# An antibody Fv against the pilus protein PilP

The target is type IV pilus biogenesis protein PilP from Eubacteriales, possibly a single domain of it. The binder, an antibody Fv, covers a surface of short strands and loops, where exposed leucines lie beside glycine-containing turns and a stretch of charged residues. All structures and binding effects here are predictions from computer models, not measurements.

Target sequence: MTKRMKLLMLTLGVLAVGTSAYAAKGDAGSSNDPLVTKSYVDSQIASVSGGGSTAKLESKLAAQEEMISVLTQEINALKQQSSSSYTVVTVPQGSSIVGAQGTEIIVRSGNGLVLASQGGGLQDMTEGTDLLAGSEVPKYHLVIVPREDGRGILATKDLIVMVRGGYNIQ

Starting Fv: VH: EVQLQQSGTVLARPGASVKMSCEASGYTFKYDSMHWVKQRPGQGLEWIGAIYLGDGDTSYIQKFKGKAKLTAVTSTTSVYMELSSLTNEDSAVYYCTLTQNNIKKTYWGQGTLVTVSA VL: EIVLTQSPVTLSVTPGDSVSLSCRASRDIAAALHWFQQTSHESPRLLIKYASVPVSGIPSRFSGSGSGTDFTLSINSVETEDFGMYFCQQSHDRVYTFGGGTKLEIK

A model of the two together, with the target as the first chain:
Amino acid sequence: MTKRMKLLMLTLGVLAVGTSAYAAKGDAGSSNDPLVTKSYVDSQIASVSGGGSTAKLESKLAAQEEMISVLTQEINALKQQSSSSYTVVTVPQGSSIVGAQGTEIIVRSGNGLVLASQGGGLQDMTEGTDLLAGSEVPKYHLVIVPREDGRGILATKDLIVMVRGGYNIQ
Amino acid sequence: EVQLQQSGTVLARPGASVKMSCEASGYTFKYDSMHWVKQRPGQGLEWIGAIYLGDGDTSYIQKFKGKAKLTAVTSTTSVYMELSSLTNEDSAVYYCTLTQNNIKKTYWGQGTLVTVSA
Amino acid sequence: EIVLTQSPVTLSVTPGDSVSLSCRASRDIAAALHWFQQTSHESPRLLIKYASVPVSGIPSRFSGSGSGTDFTLSINSVETEDFGMYFCQQSHDRVYTFGGGTKLEIK
Repeated sequence: MTKRMKLLMLTLGVLAVGTSAYAAKGDAGSSNDPLVTKSYVDSQIASVSGGGSTAKLESKLAAQEEMISVLTQEINALKQQSSSSYTVVTVPQGSSIVGAQGTEIIVRSGNGLVLASQGGGLQDMTEGTDLLAGSEVPKYHLVIVPREDGRGILATKDLIVMVRGGYNIQ
Repeated sequence: EVQLQQSGTVLARPGASVKMSCEASGYTFKYDSMHWVKQRPGQGLEWIGAIYLGDGDTSYIQKFKGKAKLTAVTSTTSVYMELSSLTNEDSAVYYCTLTQNNIKKTYWGQGTLVTVSA
Repeated sequence: EIVLTQSPVTLSVTPGDSVSLSCRASRDIAAALHWFQQTSHESPRLLIKYASVPVSGIPSRFSGSGSGTDFTLSINSVETEDFGMYFCQQSHDRVYTFGGGTKLEIK
């Protein structure tokens, strides 16, 4: 009983290992290796062999990578915009919070400067005034982003805000 | 990374008009603005105006109102500046610059040389 | 339109010196002032945004300060690559303006 069960378990383990090795070889190596290798080789050839044409392709690739990064940030902001309540958000020093149209922001702590667009600045609903580019955002004021055109708050010290509506941290 | 490619050198006579282009390679956002800057040889930078890529809204410094006209093609990444009634004082390098509204990066074109001579 | 006055017009220094460049606005522009560097034969580049926020990748020897009407760009221990023109630019209203520039040159 014990010896035959050990042999059966050992035989089954060997078959399972052999099957796993075969499956891993067929899937991982062939699908990932060819794609990664081709992409890498194409990039290296482009950087070496074609002066002006290669440089233009590399610029387009870099721009596409930046575009993907920014689109990912916008998708995350849209997910945040679905919230119907205020959330507490930390904006690290040197970073910015950029709001969607109608986004409400209340600075709780830290220091932030108004990021304006060509269309204007932010609206301070507590004071009843407009906040212009480079002005400090007052703490505990309800501030509204009137349009989605890159307006928001630049943190000059770590900024803690309450936000209702869509936003990106940049 | 965005790169800005500007149109080539222009030789023009006094009184003529010139239209120059700036094309962004890569991705731009509808929230970005394209600005134009003049620099005469050995001189400082002079801001001309800006065009908002989202809706084509423009702003100009007073000196260039009626002198410069900015246009953009909304389906492409190309912006144009037309300078009218050229004089010798318009001989300069003209830069386009792309400013992302979140002030993440600014990009500068290589410049377009305009030479106005009789 | 907002006038930006830069001083001095020229600074002659030896590498290793620390310097301050001034920009004065004709009216209060809060912190909506930016500093650009232009070295020879190149397009300008942004160094400091919103008076005091360094752009990613610039050397730590560059710093900015000020608000309202008086602004300063500081370069701690000037290096040989720093020689060139420095311009301030305001974005407080829709019409931007540049200062006249400060030339940083080797003594």

Binder residues carry HC or LC for the heavy or light chain, and unprefixed residues belong to the target. Numbering is sequential along each chain rather than following an antibody scheme. Each round is compared with the reference, the best design up to that point.

In the starting model, the light chain covers L113, L115, L154 and the loop from L132 to S135. The heavy chain reaches E148, D149, G150 and Q170, and both chains hydrogen-bond to Q118.

## Target A133 and the CDR-H3 edge

Round 1, HC Y27->S + HC Y107->F + LC A32->P, comes out far behind in the prediction. The variant cannot be placed reliably on the target. Only LC A32 had a steady contact, against A133. Proline removes a backbone NH and may distort CDR-L1, although the heavy-chain substitutions could also contribute.

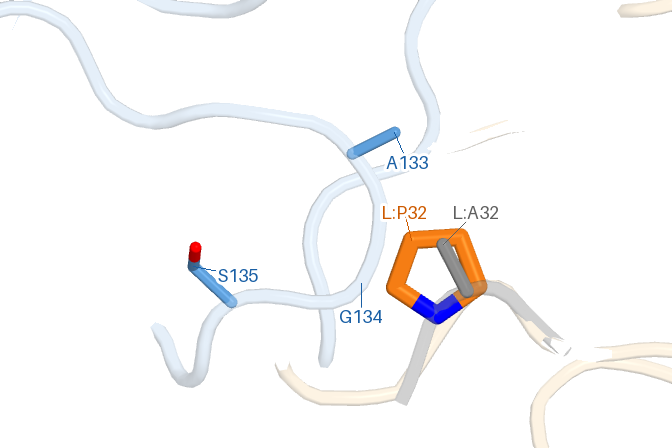
LC A32->P overlaid on the earlier pose near target A133, G134 and S135, with the old side chain gray, the new one orange and target residues blue. Throughout, dashed lines are the polar contacts of just the one model drawn; the text counts only contacts that most of the models share.

In round 2, HC N101->S + HC I103->T is computed to be favorable and becomes the reference. HC N101 had bonded to the D149 backbone and rested on G150. The pose now shifts, and the backbones of HC S101 and HC N102 hydrogen-bond to Q170, which HC T103 grazes. HC A50 meets Q118 and HC Y52 meets R147, while HC Y31 loses its bond to E148. Smaller polar side chains may let CDR-H3 settle against Q170.

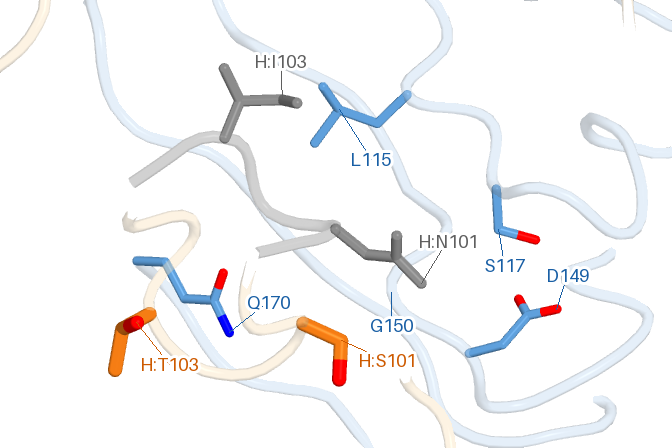
HC N101->S + HC I103->T with target L115, S117, D149, G150 and Q170.

## Target Q118 and the leucine patch

Round 3 introduces HC S59->I + LC A30->T + LC R94->Y and falls far behind in the prediction. No dependable binding mode emerges. HC S59 and LC R94 had both hydrogen-bonded to Q118, and LC A30 lay against G134. Isoleucine cannot replace the serine's side-chain bond, which is one possible cause.

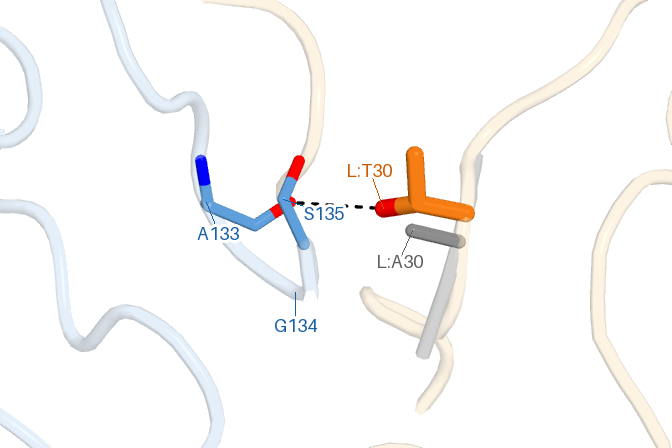
LC A30->T beside target A133, G134 and S135.

For round 4, LC I29->D + LC Y96->N is computed to be strongly unfavorable. The model leaves the Fv's position uncertain. The original residues only brushed A133 and Q118, respectively, so direct contacts explain little. These large side chains may instead support the shapes of their loops.

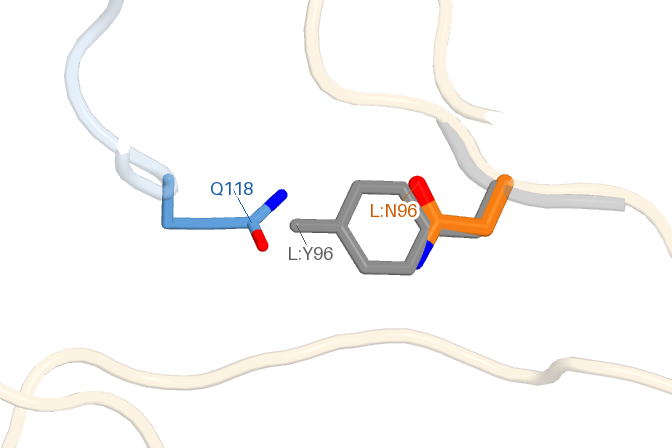
LC Y96->N overlaid on the earlier pose near target Q118.

With HC Y52->G + HC S59->N + LC Y50->F, round 5 comes out ahead in the prediction, and all three are carried forward. HC G52 gives up the tyrosine's contacts with R147 and D149, while HC N59 preserves a hydrogen bond to Q118. LC F50 keeps L115, G134 and L154 and adds L113, although LC V53 leaves L154. Phenylalanine suits this nonpolar patch, but its share of the gain is unresolved.

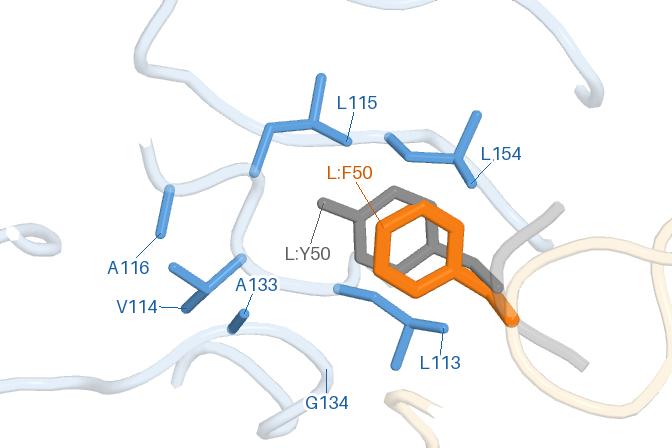
LC Y50->F among target L113, V114, L115, A116, A133, G134 and L154.

Round 6, HC S33->T + LC A32->V, is computed to be highly unfavorable. It yields no trustworthy placement. HC S33 was at the fringe of Q118, and LC A32 sat against A133. Both replacements branch close to the backbone and may crowd these sites.

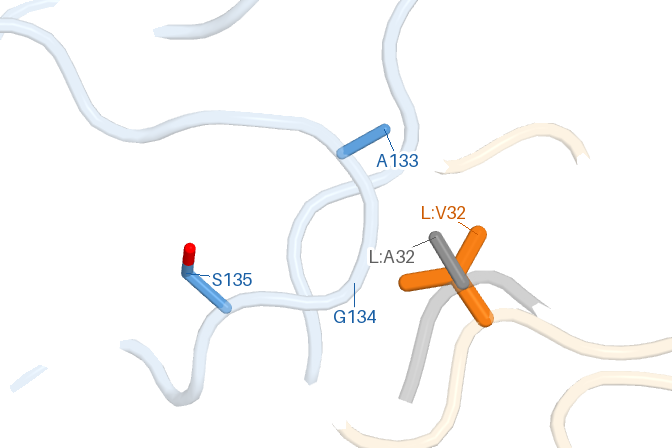
LC A32->V beside target A133, G134 and S135.

The round 7 set, HC S101->Y + LC A30->L + LC F50->W, lands far behind in the prediction. Its orientation on the target is unresolved. All three substitutions add bulk at existing contacts: HC 101 at Q170, LC 30 at G134 and S135, and LC 50 on the leucines. Crowding is plausible, but cannot be assigned to one site.

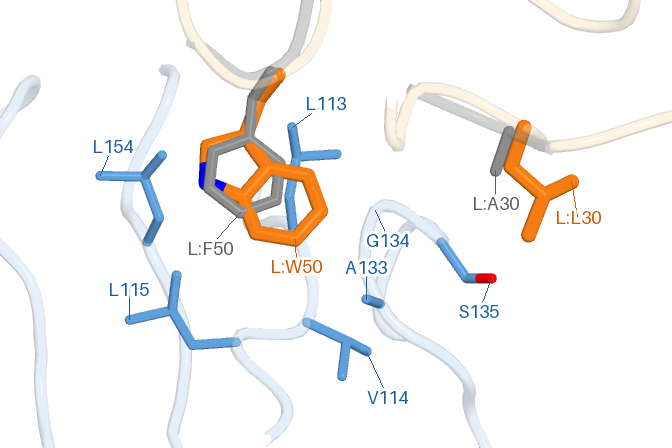
LC F50->W + LC A30->L overlaid on the earlier pose near target L113 to L115, A133 to S135 and L154.

Round 8 applies HC N59->S + HC K104->G + LC F50->Y, is computed to be favorable, and replaces the reference. HC K104 had bonded to the G150 backbone, whereas the glycine bonds to Q170 through its own backbone. HC S59 keeps the Q118 bond, and LC Y96 gains one. LC Y50 releases L113, LC A30 leaves S135, and LC V53 returns to L154.

Because two substitutions reverse those of round 5, the net change across both rounds is HC Y52->G + HC K104->G. Those reversed substitutions are therefore not needed for the combined predicted gain.

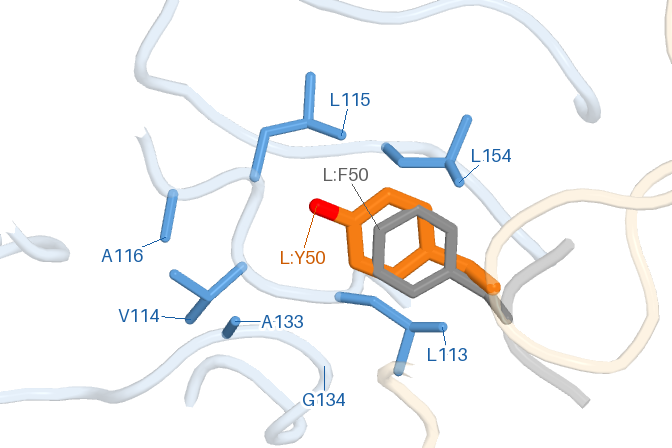
LC F50->Y among target L113, V114, L115, A116, A133, G134 and L154.

## The target loops at E148 and G134

In round 9, HC F29->W + LC A30->F moves ahead in the prediction and is adopted. HC F29 only skimmed E148, whereas tryptophan, whose ring carries an NH donor, hydrogen-bonds to that residue's backbone. LC F30 extends the alanine's G134 contact to L132 and S135, and HC S101 gains a bond to the D149 backbone. A flat ring may suit the exposed loop around G134, though either substitution could supply the gain.

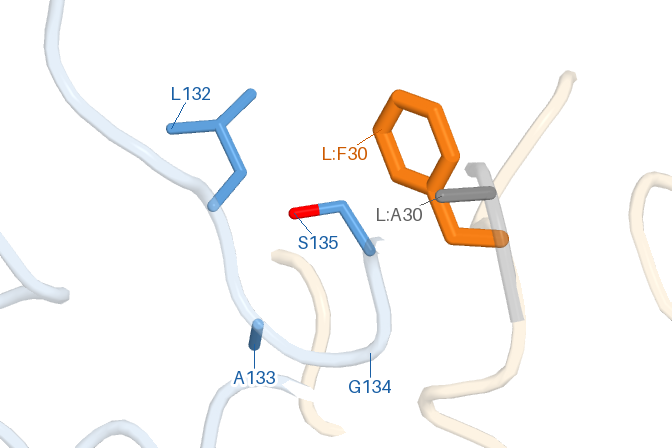
LC A30->F beside target L132, A133, G134 and S135.

Round 10, HC W29->F + HC A50->G + LC I29->V, is computed to be unfavorable by a wide margin. The bond to E148 disappears, and HC G50 lacks the methyl group that met Q118. LC V29 remains marginal at A133. LC H92 gains a bond to the A133 backbone, but the contacts of HC Y31 with R147, HC S33 with Q118 and HC S101 with the D149 backbone are lost. The heavy chain appears to loosen broadly.

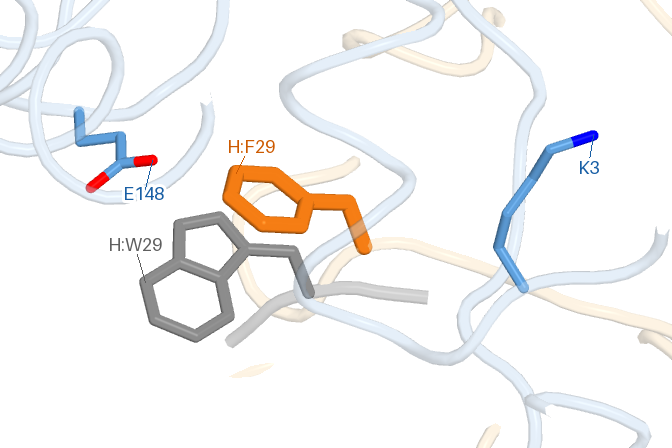
HC W29->F with target K3 and E148.

## CDR-H3 and the central aromatic contact

The prediction puts round 11, HC S101->R + LC A32->P, far behind. The model finds no convincing arrangement of the complex. HC S101 had linked D149 and Q170, and arginine may be too long for that space despite the nearby acid. The proline at the A133 contact, also present in round 1, is an equally plausible cause.

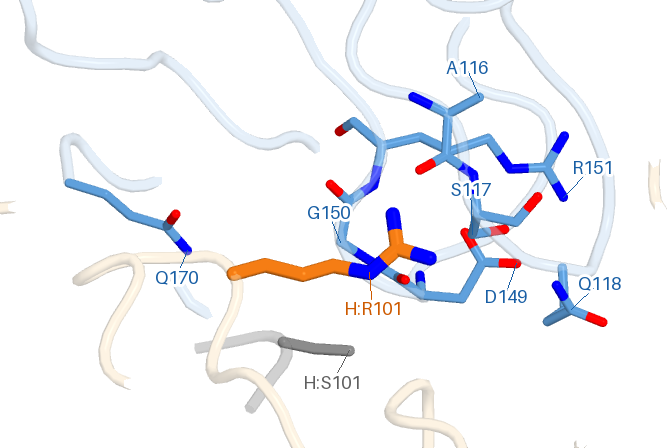
HC S101->R overlaid on the earlier pose near target A116 to Q118, D149 to R151 and Q170.

Round 12 combines HC S59->G + LC Y50->S + LC H92->L and is computed to be strongly unfavorable. The docking is too uncertain to assign new contacts. Glycine removes the hydroxyl that bonded to Q118, and leucine replaces the ring against L132. Serine is probably too short to cover L115, G134 and L154 or reach the A116 backbone, to which LC Y50 bonded.

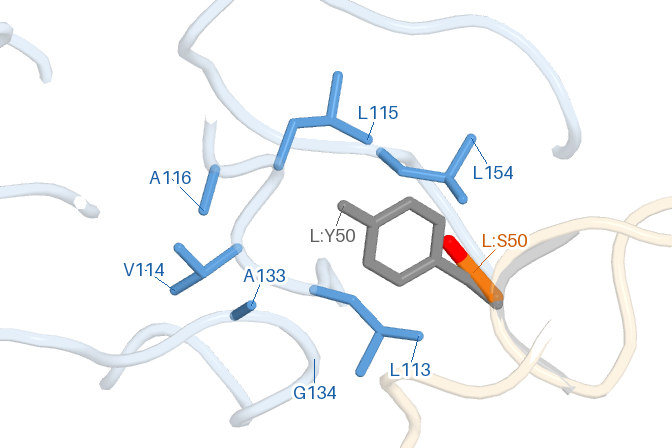
LC Y50->S overlaid on the earlier pose near target L113 to A116, A133, G134 and L154.

With HC S101->D + HC G104->E, round 13 also trails far behind in the prediction. HC D101 loses the serine's bonds to D149 and Q170, and HC E104 finds no lasting partner. HC W29 trades its E148 bond for contact with D149 and G150. HC N102 reaches L115, but HC Y31 leaves R147 and HC S33 leaves Q118. The added carboxylates may be repelled by E148 and D149.

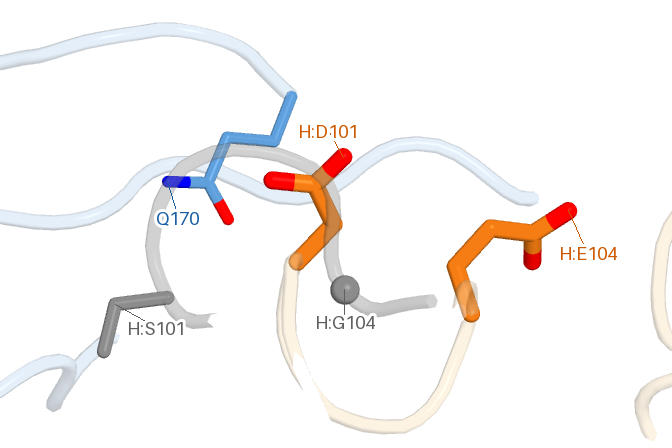
HC S101->D + HC G104->E near target Q170, with the earlier binder overlaid on the new pose.

Round 14, HC N102->G + HC T103->V + LC Y50->D, is computed to be very unfavorable. No reliable complex results. Glycine may loosen the backbone that bonded to Q170, and valine removes a hydroxyl at that residue's edge. Aspartate puts a charge where a ring covered leucines, a likely mismatch.

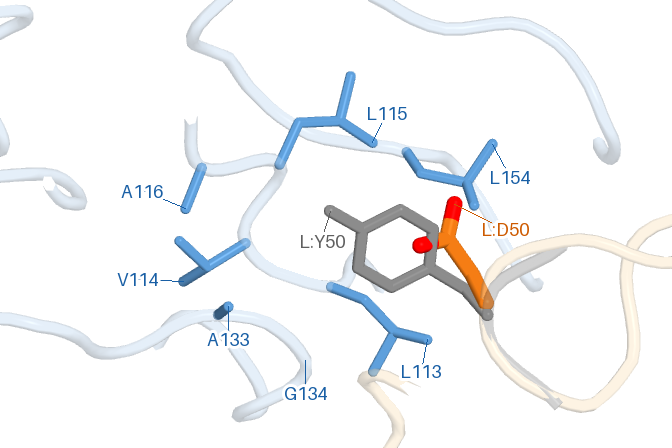
LC Y50->D overlaid on the earlier pose near target L113 to A116, A133, G134 and L154.

In round 15, HC T103->Y + LC S91->V comes out behind in the prediction. Like their predecessors, the new residues only graze Q170 and A133, respectively. LC H92 gains a bond to the A133 backbone, while HC W29 loses its E148 bond, HC Y31 leaves R147 and HC S33 leaves Q118. The effect appears indirect.

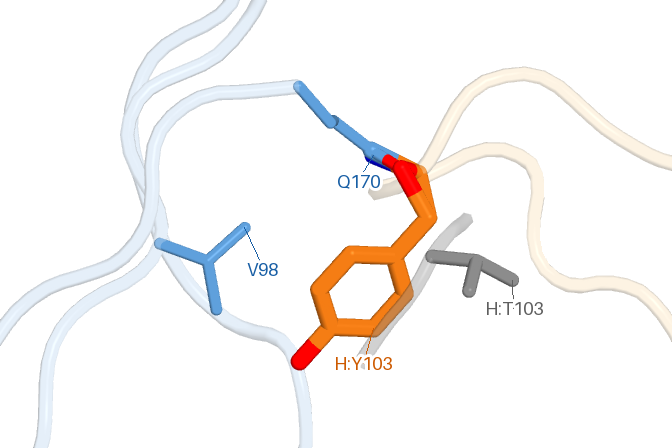
HC T103->Y with target V98 and Q170.

Round 16 makes HC Y27->Q + HC H35->N + HC G104->N and is computed to be markedly unfavorable. HC N104 gains a hydrogen bond to Q170, but HC S101 loses its bond to the D149 backbone. HC N35 keeps little of the histidine's contact with Q118, and HC 27 still has no steady partner. The new bond apparently does not offset these losses or a possible change in loop support.

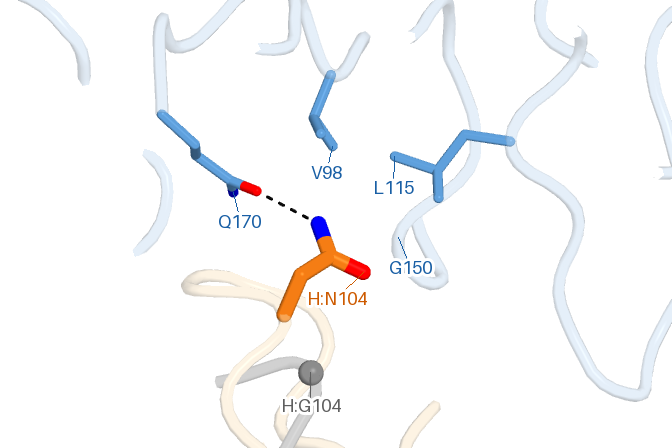
HC G104->N with target V98, L115, G150 and Q170.

## The interface as a whole

The best design is that of round 9, which comes out far ahead of the start in the prediction and has a confidently modelled interface. It carries HC F29->W + HC Y52->G + HC N101->S + HC I103->T + HC K104->G + LC A30->F.

Final Fv: VH: EVQLQQSGTVLARPGASVKMSCEASGYTWKYDSMHWVKQRPGQGLEWIGAIGLGDGDTSYIQKFKGKAKLTAVTSTTSVYMELSSLTNEDSAVYYCTLTQSNTGKTYWGQGTLVTVSA VL: EIVLTQSPVTLSVTPGDSVSLSCRASRDIFAALHWFQQTSHESPRLLIKYASVPVSGIPSRFSGSGSGTDFTLSINSVETEDFGMYFCQQSHDRVYTFGGGTKLEIK

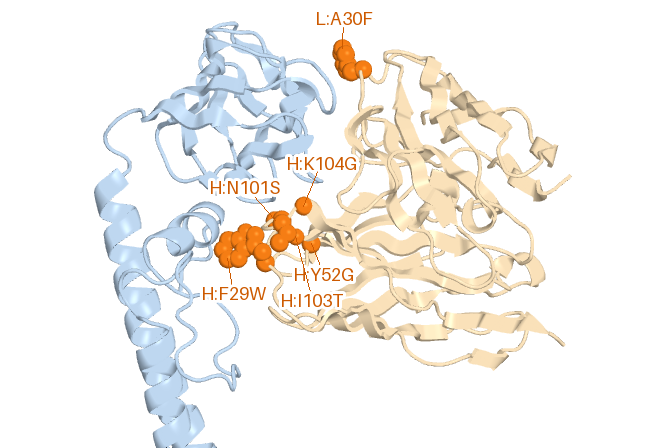
The final complex, with the target pale blue, the binder pale orange and side chains that differ from the start as orange spheres.

Since substitutions were always made in groups, preferences at single positions are inferences. The predictions favor tyrosine or phenylalanine at LC 50 over L115 and L154. Along the L132 to S135 loop, they favor phenylalanine at LC 30, a backbone bond from LC A31 to G134, and alanine at LC 32. Target Q118 is best served by serine or asparagine at HC 59 and hydrogen bonds from LC R94 and LC Y96, with HC S33, HC H35 and HC A50 around it.

At the charged loop, the favored design has HC W29 bonding to the E148 backbone, HC Y31 lying along R147 to D149, and HC D55 forming a salt bridge with R147. Near D149 and Q170, the predictions favor small neutral residues at HC 101, 103 and 104, with the CDR-H3 backbone bonding to Q170. They argue against acidic or bulky residues at HC 101, proline or valine at LC 32, small polar residues or tryptophan at LC 50, and stripping away the contacts around Q118.